Mutating a minibinder against a DUF4325 domain-containing protein

The target is a DUF4325 domain-containing protein from Candidatus Peregrinibacteria.

Target sequence: MILLMRNFGEKLDSRPAGREAWLAMQPRLREISPEEKMTLDFDGVLLLTPSFADEFVTRLLTEYPQRVILKSTNRNVTVQKTLEFLRETWERKPDMQ

Starting minibinder: PSELTRIALSALKAEKEGKYKEAYNALKQLKSELEKIIANGGSSDFKIMFIFASVAIEDVKEGVGDKKKEVIFQIDIILFILKELQ

Folding the sequences together gives this model.
């Protein structure tokens, strides 16, 4: 499964927005197979803050361990730095491309 | 260094020293200055810094240091952007 994070907006910059993105994904997440991996593609995201990423990315990593790939993480400095910052807090570090 | 850089460095120093009230006041000053620049047609970089300053203010507001690493990170992002604008 490939998820274009820009589908939630170009500016992913608040905890409420992260929570809304999480809730919007629940129907799709309930239908994925146990062996299926999820790729979060950050292409086209202009702004990512720790508050958004913590509500969505951190939570996804926690609930789907070893099943998350982060892609296009070096296209924007706020995306890169935010994910690098949170990565130090994650129990298992995802593959980042 | 620019006035924005001096305020951001003051906020960073205060946060690292556990002077959370001083860090809060410096971040509010930084946010206010960014707001003026944005109102006068500042680039998207100033809007990005305004967002990070706003988040840092909410994180430091509790005054207990629970989100110290987050506040430092947010100030560091502001300083990084300011350096790129030189």
């Amino acid at each position: 499964m490939i998820l274009l994070m820009r589908n939630f907006g170009e500016k992913l910059d608040s905890r409420p927005a992260g929570r809304e993105a999480w809730l919007a994904m629940q129907p799709r997440l309930r239908e994925i197979s146990p062996e299926e991996k999820m790729t979060l593609d950050f292409d086209g995201v202009l702004l990512l803050t720790p508050s958004f990423a913590d509500e969505f990315v951190t939570r996804l990593l926690t609930e789907y361990p070893q099943r998350v790939i982060l892609k296009s993480t070096n296209r924007n400095v706020t995306v890169q730095k935010t994910l690098e910052f949170l990565r130090e807090t994650w129990e298992r570090k995802p593959d980042m491309q | 260094p620019s006035e924005l850089t001096r305020i951001a460095l003051s906020a960073l120093k205060a946060e690292k020293e556990g002077k959370y009230k001083e860090a809060y006041n410096a971040l509010k000053q930084l946010k206010s200055e960014l707001e003026k620049i944005i109102a006068n047609g500042g680039s998207s970089d100033f809007k990005i810094m305004f967002i990070f300053a706003s988040v840092a203010i909410e994180d430091v507001k509790e005054g207990v240091g629970d989100k110290k690493k987050e506040v430092i990170f947010q100030i560091d992002i502001i300083l990084f952007i300011l350096k790129e604008l030189q």

Every structure and every change in binding described here is a computed prediction, and none is a measurement.

What happens when the binder takes I51V, E70D and F80P together?

Prediction: The variant is expected to be a weaker binder than its parent, the starting design. There, Ile51 touches target Asp13 and Leu47, Glu70 meets target Phe85, and Phe80 rests on target Val77. The variant cannot be placed reliably on the target. Proline may disturb helix 4, but the two shortened side chains could also contribute.

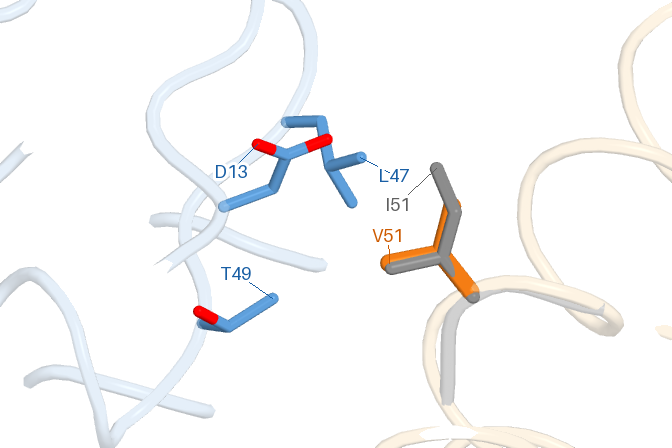
I51V, with the variant overlaid on the parent's pose, shows the old side chain in gray, the new one in orange and target Asp13, Leu47 and Thr49 in blue. Throughout, dashed lines are the polar contacts of just the one model drawn; some don't hold up in repeat predictions, and the text doesn't count them.

How does F52Y fare, in helix 3 of the binder?

Prediction: It is predicted to bind more weakly. Phe52 lies against target Leu47, Thr49 and Thr78, and with tyrosine no clear binding mode emerges. The added hydroxyl may lack room or a hydrogen-bond partner.

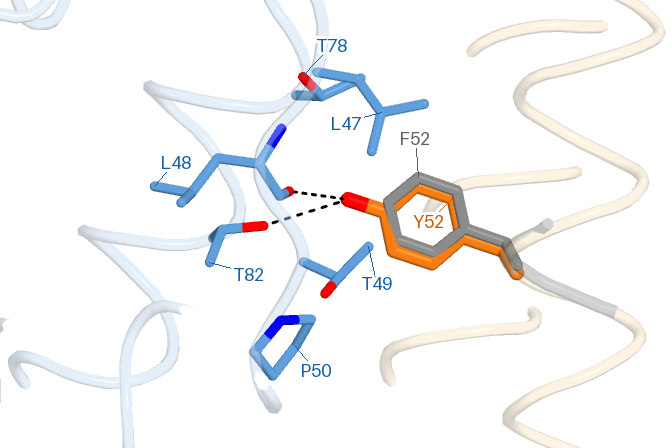
F52Y is shown with target Leu47, Thr49, Pro50 and Thr78.

What does E70F do in helix 4?

Prediction: This mutation is predicted to be advantageous. Glu70 touches only Phe85 on the target, whereas Phe70 also reaches Pro50, Asp54 and Leu86. The ring probably covers this largely nonpolar patch better, and it removes a negative charge near target Asp54. The variant becomes the parent.

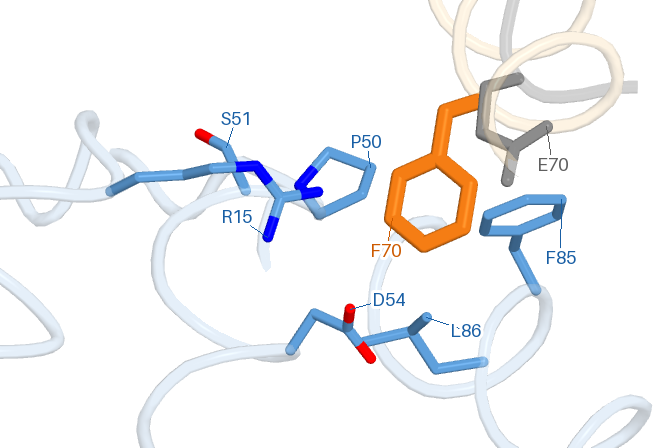
E70F is shown with target Pro50, Asp54, Phe85 and Leu86.

What if that position changes again, through F70M?

Prediction: Much weaker binding is expected. The parent's ring contacts target Pro50, Asp54, Phe85 and Leu86, while the methionine variant has no dependable placement. Both side chains are hydrophobic, which suggests that a flat, rigid shape matters too.

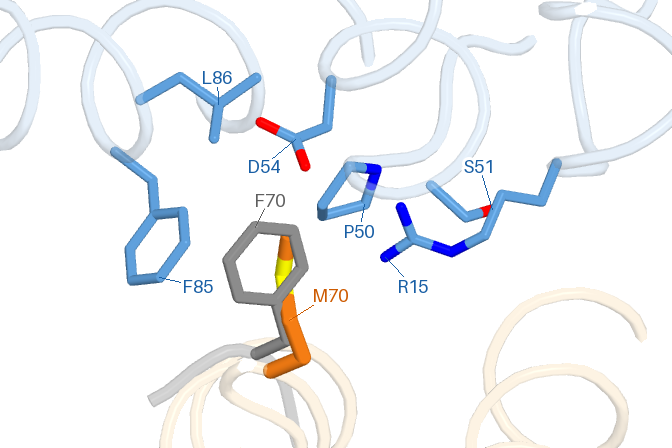
F70M appears beside target Pro50, Asp54, Phe85 and Leu86.

What is the effect of F52D?

Prediction: The variant comes out far behind in the prediction. In this parent Phe52 sits against target Thr49 and Thr78, and with aspartate the complex becomes uncertain. A short, charged side chain would cover less surface and be costly to shield from water.

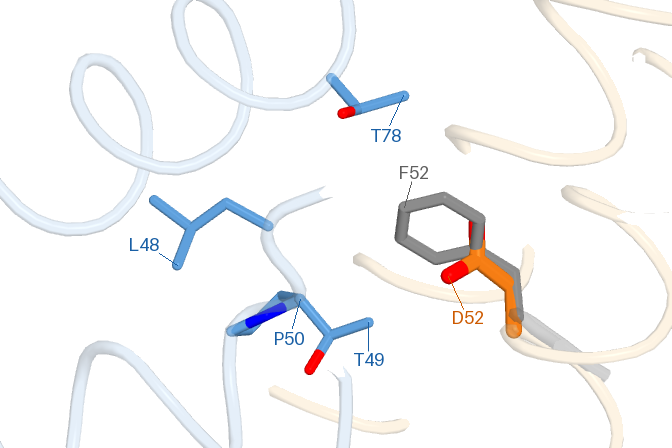
F52D is drawn with target Thr49, Pro50 and Thr78.

How do F52Q, D59Q and Q74L perform as a set?

Prediction: Together they are predicted to be very damaging. In the parent, Phe52 contacts target Thr49 and Thr78, Asp59 forms a salt bridge with target Arg15, and Gln74 touches target Pro50. The variant finds no convincing fit. It gives up a ring, a charge and a polar group at once, so the blame cannot be divided.

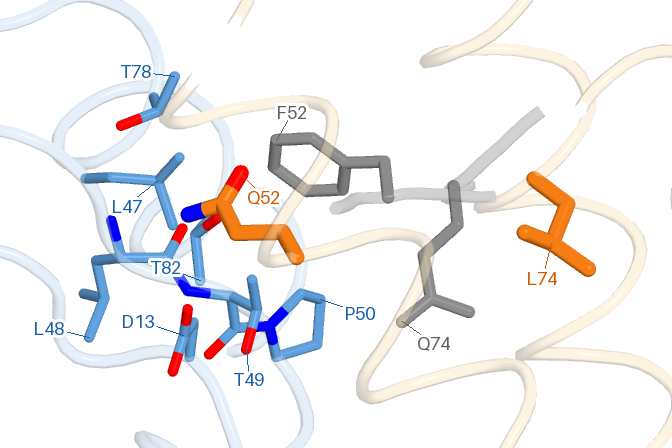
F52Q and Q74L are overlaid on the parent's pose near target Thr49, Pro50 and Thr78.

Where does F52M leave the design?

Prediction: It is predicted to bind much more weakly. Where Phe52 meets target Thr49 and Thr78, methionine offers a flexible nonpolar chain, and the binder's position is left unresolved. Taken with tyrosine and aspartate, this suggests a site suited to an unsubstituted aromatic ring.

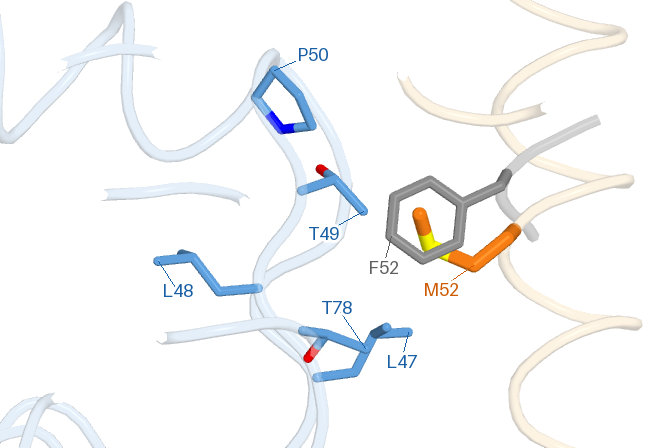
F52M is shown near target Leu47, Thr49 and Thr78.

What comes of combining A53V, F73K and F80S?

Prediction: This is expected to be a far weaker binder. Ala53 has no steady target contact, but Phe73 lies against target Pro50, Lys81, Thr82 and Phe85, and Phe80 against target Val77 and Lys81. No trustworthy complex is obtained for the variant. Losing both rings and putting a positive charge near target Lys81 are plausible causes, though neither is isolated.

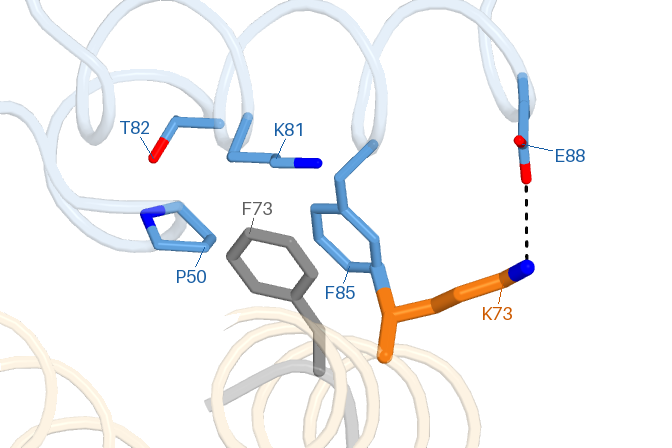
F73K appears with target Pro50, Lys81, Thr82 and Phe85.

What does Q74L do by itself?

Prediction: It comes out far behind the parent in the prediction. Gln74 touches target Pro50, and the leucine variant cannot be positioned with confidence. Leucine might seem a natural neighbor for proline, so this contact does not explain the result. Perhaps the polar amide matters, or the branched shape fits poorly.

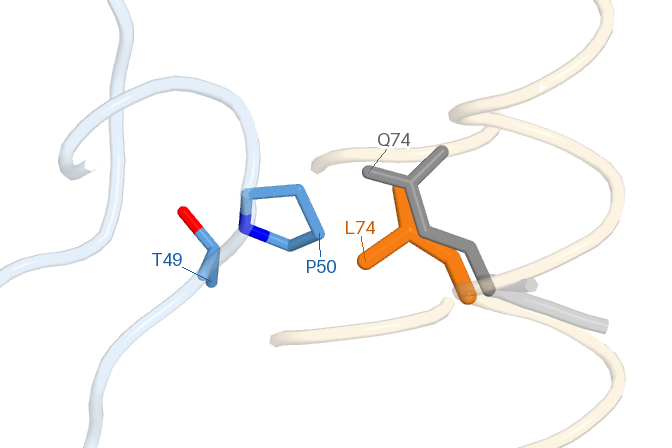
Q74L is drawn beside target Thr49 and Pro50.

How does the binder respond to F70L, F73N and I77F, all in helix 4?

Prediction: The combination is predicted to be highly damaging. The parent's Phe70 and Phe73 both contact target Pro50 and Phe85, while Ile77 touches target Lys81. How the variant would sit is unclear. A new ring at 77 apparently does not make up for those removed, and it could be a problem itself.

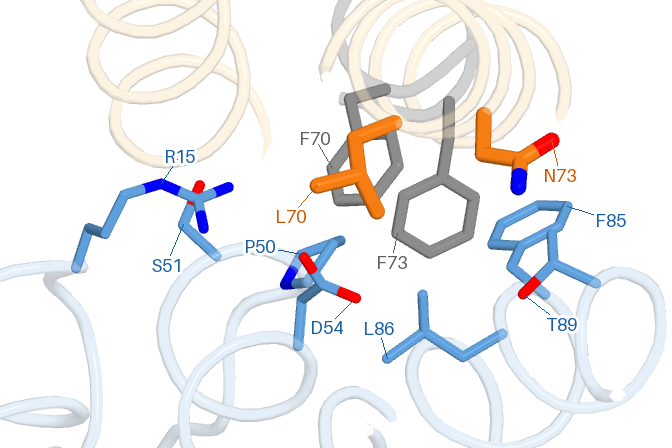
F70L and F73N are shown with target Pro50, Asp54, Phe85 and Leu86.

What happens with V55D, in helix 3?

Prediction: The variant is predicted to bind much more tightly. Val55 only grazes target Asp13, Thr49 and Ser51. Asp55 settles against target Ser51 and hydrogen-bonds to both its side chain and its backbone, so a carboxylate seems to satisfy polar groups that valine cannot. Binder Phe52 also gains contact with target Leu47 and Pro50, although binder Ile48 loses touch with that leucine. V55D joins E70F in the parent.

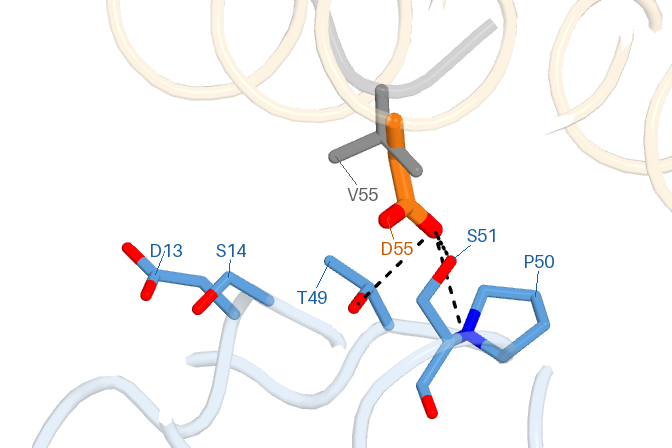
V55D is shown among target Asp13, Thr49 and Ser51.

What does the larger ring of F73W do?

Prediction: A much weaker binder is expected. Trp73 keeps target Pro50 and Phe85 but trades Lys81 and Thr82 for Leu86 and Thr89. Some contacts appear elsewhere, yet binder Lys69 and Phe70 lose target Phe85, and Asp55 loses its bond to the backbone of target Ser51. The extra bulk seems to shift the interface.

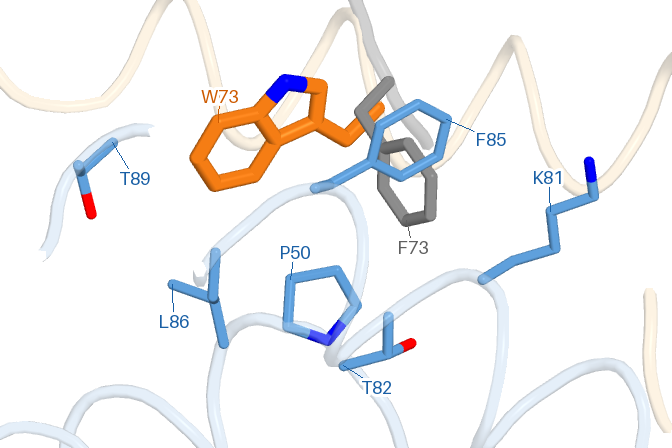
F73W appears with target Pro50, Lys81, Thr82, Phe85, Leu86 and Thr89.

How do L4A, I37V and F70E fare together?

Prediction: They come out far behind in the prediction. Binder positions 4 and 37 make no steady target contact before or after. Glu70 retains target Pro50 and Phe85, loses Leu86 and brings a negative charge close to target Asp54. The salt bridge to target Arg15 and the backbone bond to target Ser51 also disappear. F70E is the likeliest cause, since it reverses an earlier gain, but the other mutations could affect the fold.

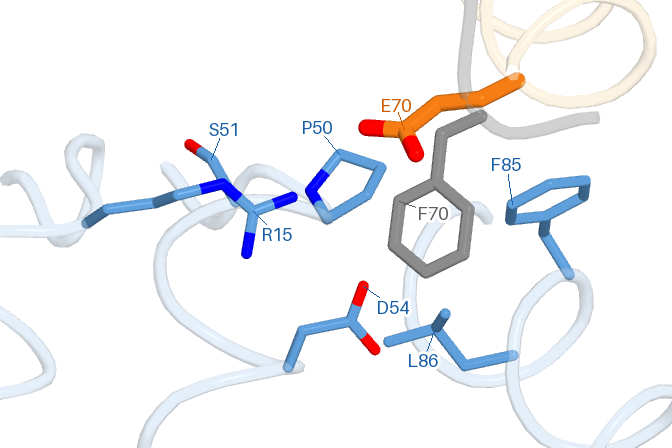
F70E is drawn with target Pro50, Asp54, Phe85 and Leu86.

What follows from K67N?

Prediction: It is predicted to bind more weakly. Lys67 lies near target Arg15, another positive charge, and Asn67 hardly reaches that residue. Easing the repulsion might sound helpful, but Phe52 loses target Pro50 and Asp55 loses its bond to the backbone of target Ser51. Those losses may outweigh any electrostatic benefit.

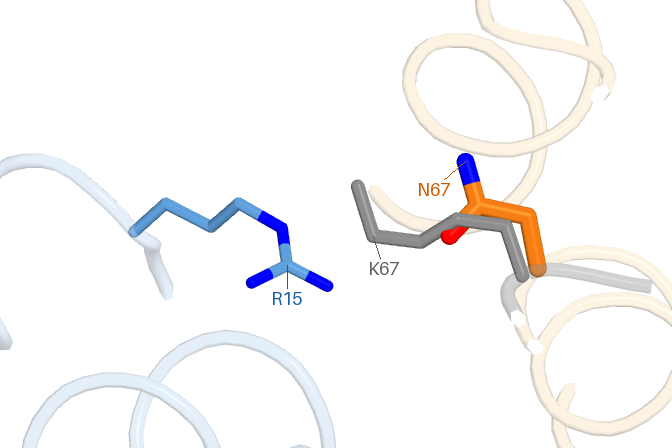
K67N is shown next to target Arg15.

What about F46Y, in helix 3?

Prediction: The mutation is predicted to be tolerated, with about the same outcome as the parent. Neither ring makes steady contact with the target, which probably explains why a hydroxyl matters less here than at position 52. The parent keeps Phe46.

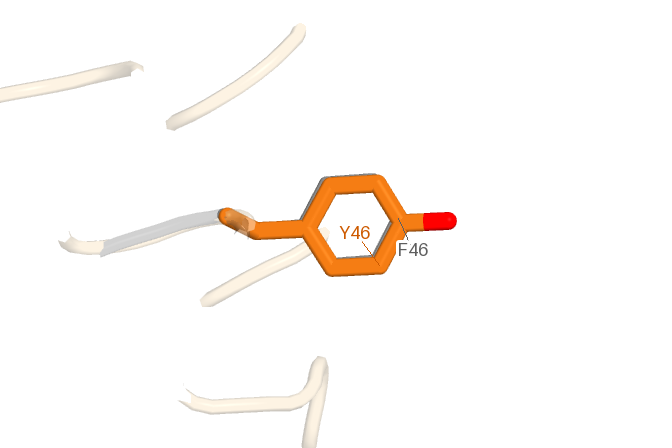
F46Y is shown with no target residue close enough to draw.

What is the combined effect of K67Y, K69I and Q74W?

Prediction: Binding is expected to be far weaker. Tyr67 and Ile69 have no steady target contact, whereas Lys67 lies near target Arg15 and Lys69 touches target Phe85. Trp74 still meets target Pro50, but Phe70 loses target Pro50 and Phe85, and Ile51 loses target Asp13. Tryptophan may crowd Phe70 aside, though its effect is not separated from the others.

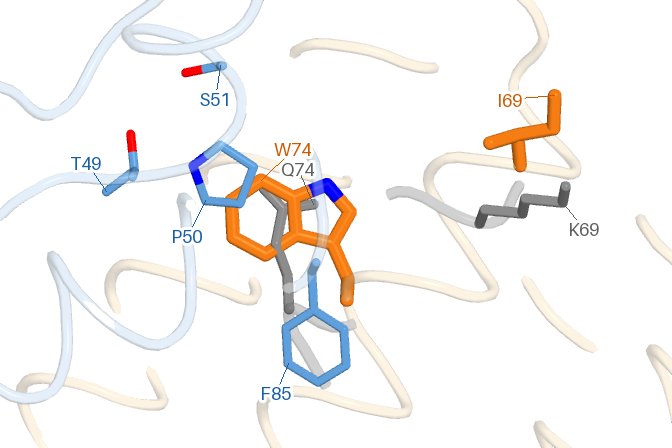
Q74W and K69I appear with target Thr49, Pro50, Ser51 and Phe85.

How does a variant with K28I, S54N and Q74N compare?

Prediction: It comes out ahead in the prediction, and all three mutations are kept. Binder positions 28 and 54 have no steady target contact in either form. Asn74 touches target Pro50 as glutamine does, and Ile48 regains target Leu47. The shorter amide may let the helices settle more favorably, but no single mutation can take the credit.

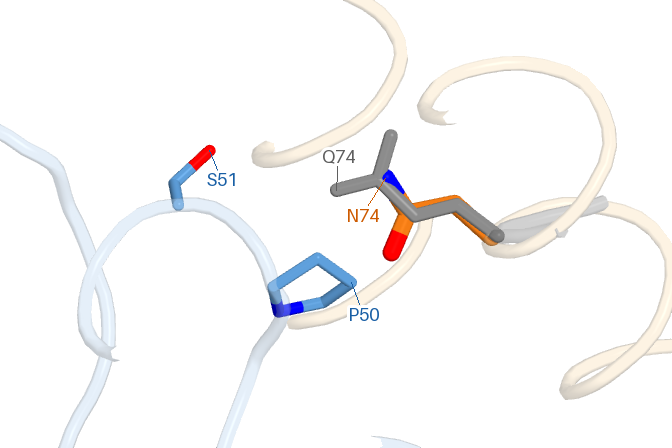
Q74N is drawn beside target Pro50 and Ser51.

This last variant is the best design overall. It carries K28I, S54N, V55D, E70F and Q74N, has a confidently modelled interface, and is predicted to bind much more tightly than the starting design.

Final sequence: PSELTRIALSALKAEKEGKYKEAYNALIQLKSELEKIIANGGSSDFKIMFIFANDAIEDVKEGVGDKKKFVIFNIDIILFILKELQ

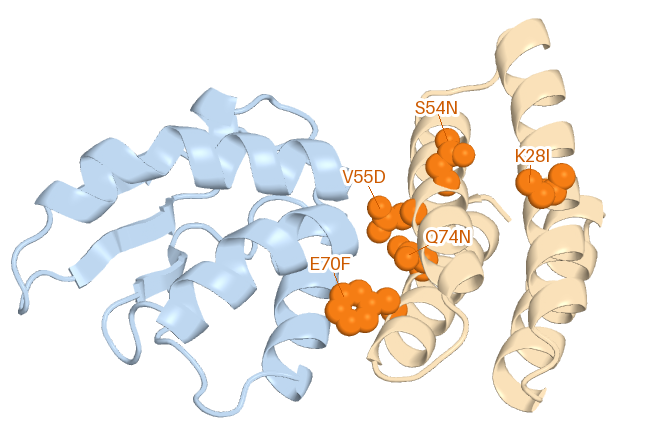
The final complex shows the target in pale blue and the binder in pale orange, with side chains that differ from the start as orange spheres.

Against this target, the predictions favor phenylalanine at binder positions 52, 70 and 73. Phe52 covers target Leu47, Thr49, Pro50 and Thr78, while Phe70 and Phe73 share the patch around target Pro50 and Phe85. Around them, Ile48 and Ile51 meet target Leu47, and Ile77 and Phe80 meet target Lys81, though these flanking positions are never tested alone.

They also favor aspartate at 55, which hydrogen-bonds to target Thr49 and Ser51 in the final model, and an amide side chain at 74 beside target Pro50. Asp59 supplies a salt bridge to target Arg15, and lysine is preferred over asparagine at 67 despite lying near that same arginine.

What the predictions disfavor is trading the central rings for flexible or charged side chains, enlarging them to tyrosine at 52 or tryptophan at 73, putting leucine at 74, or placing an acid at 70 next to target Asp54.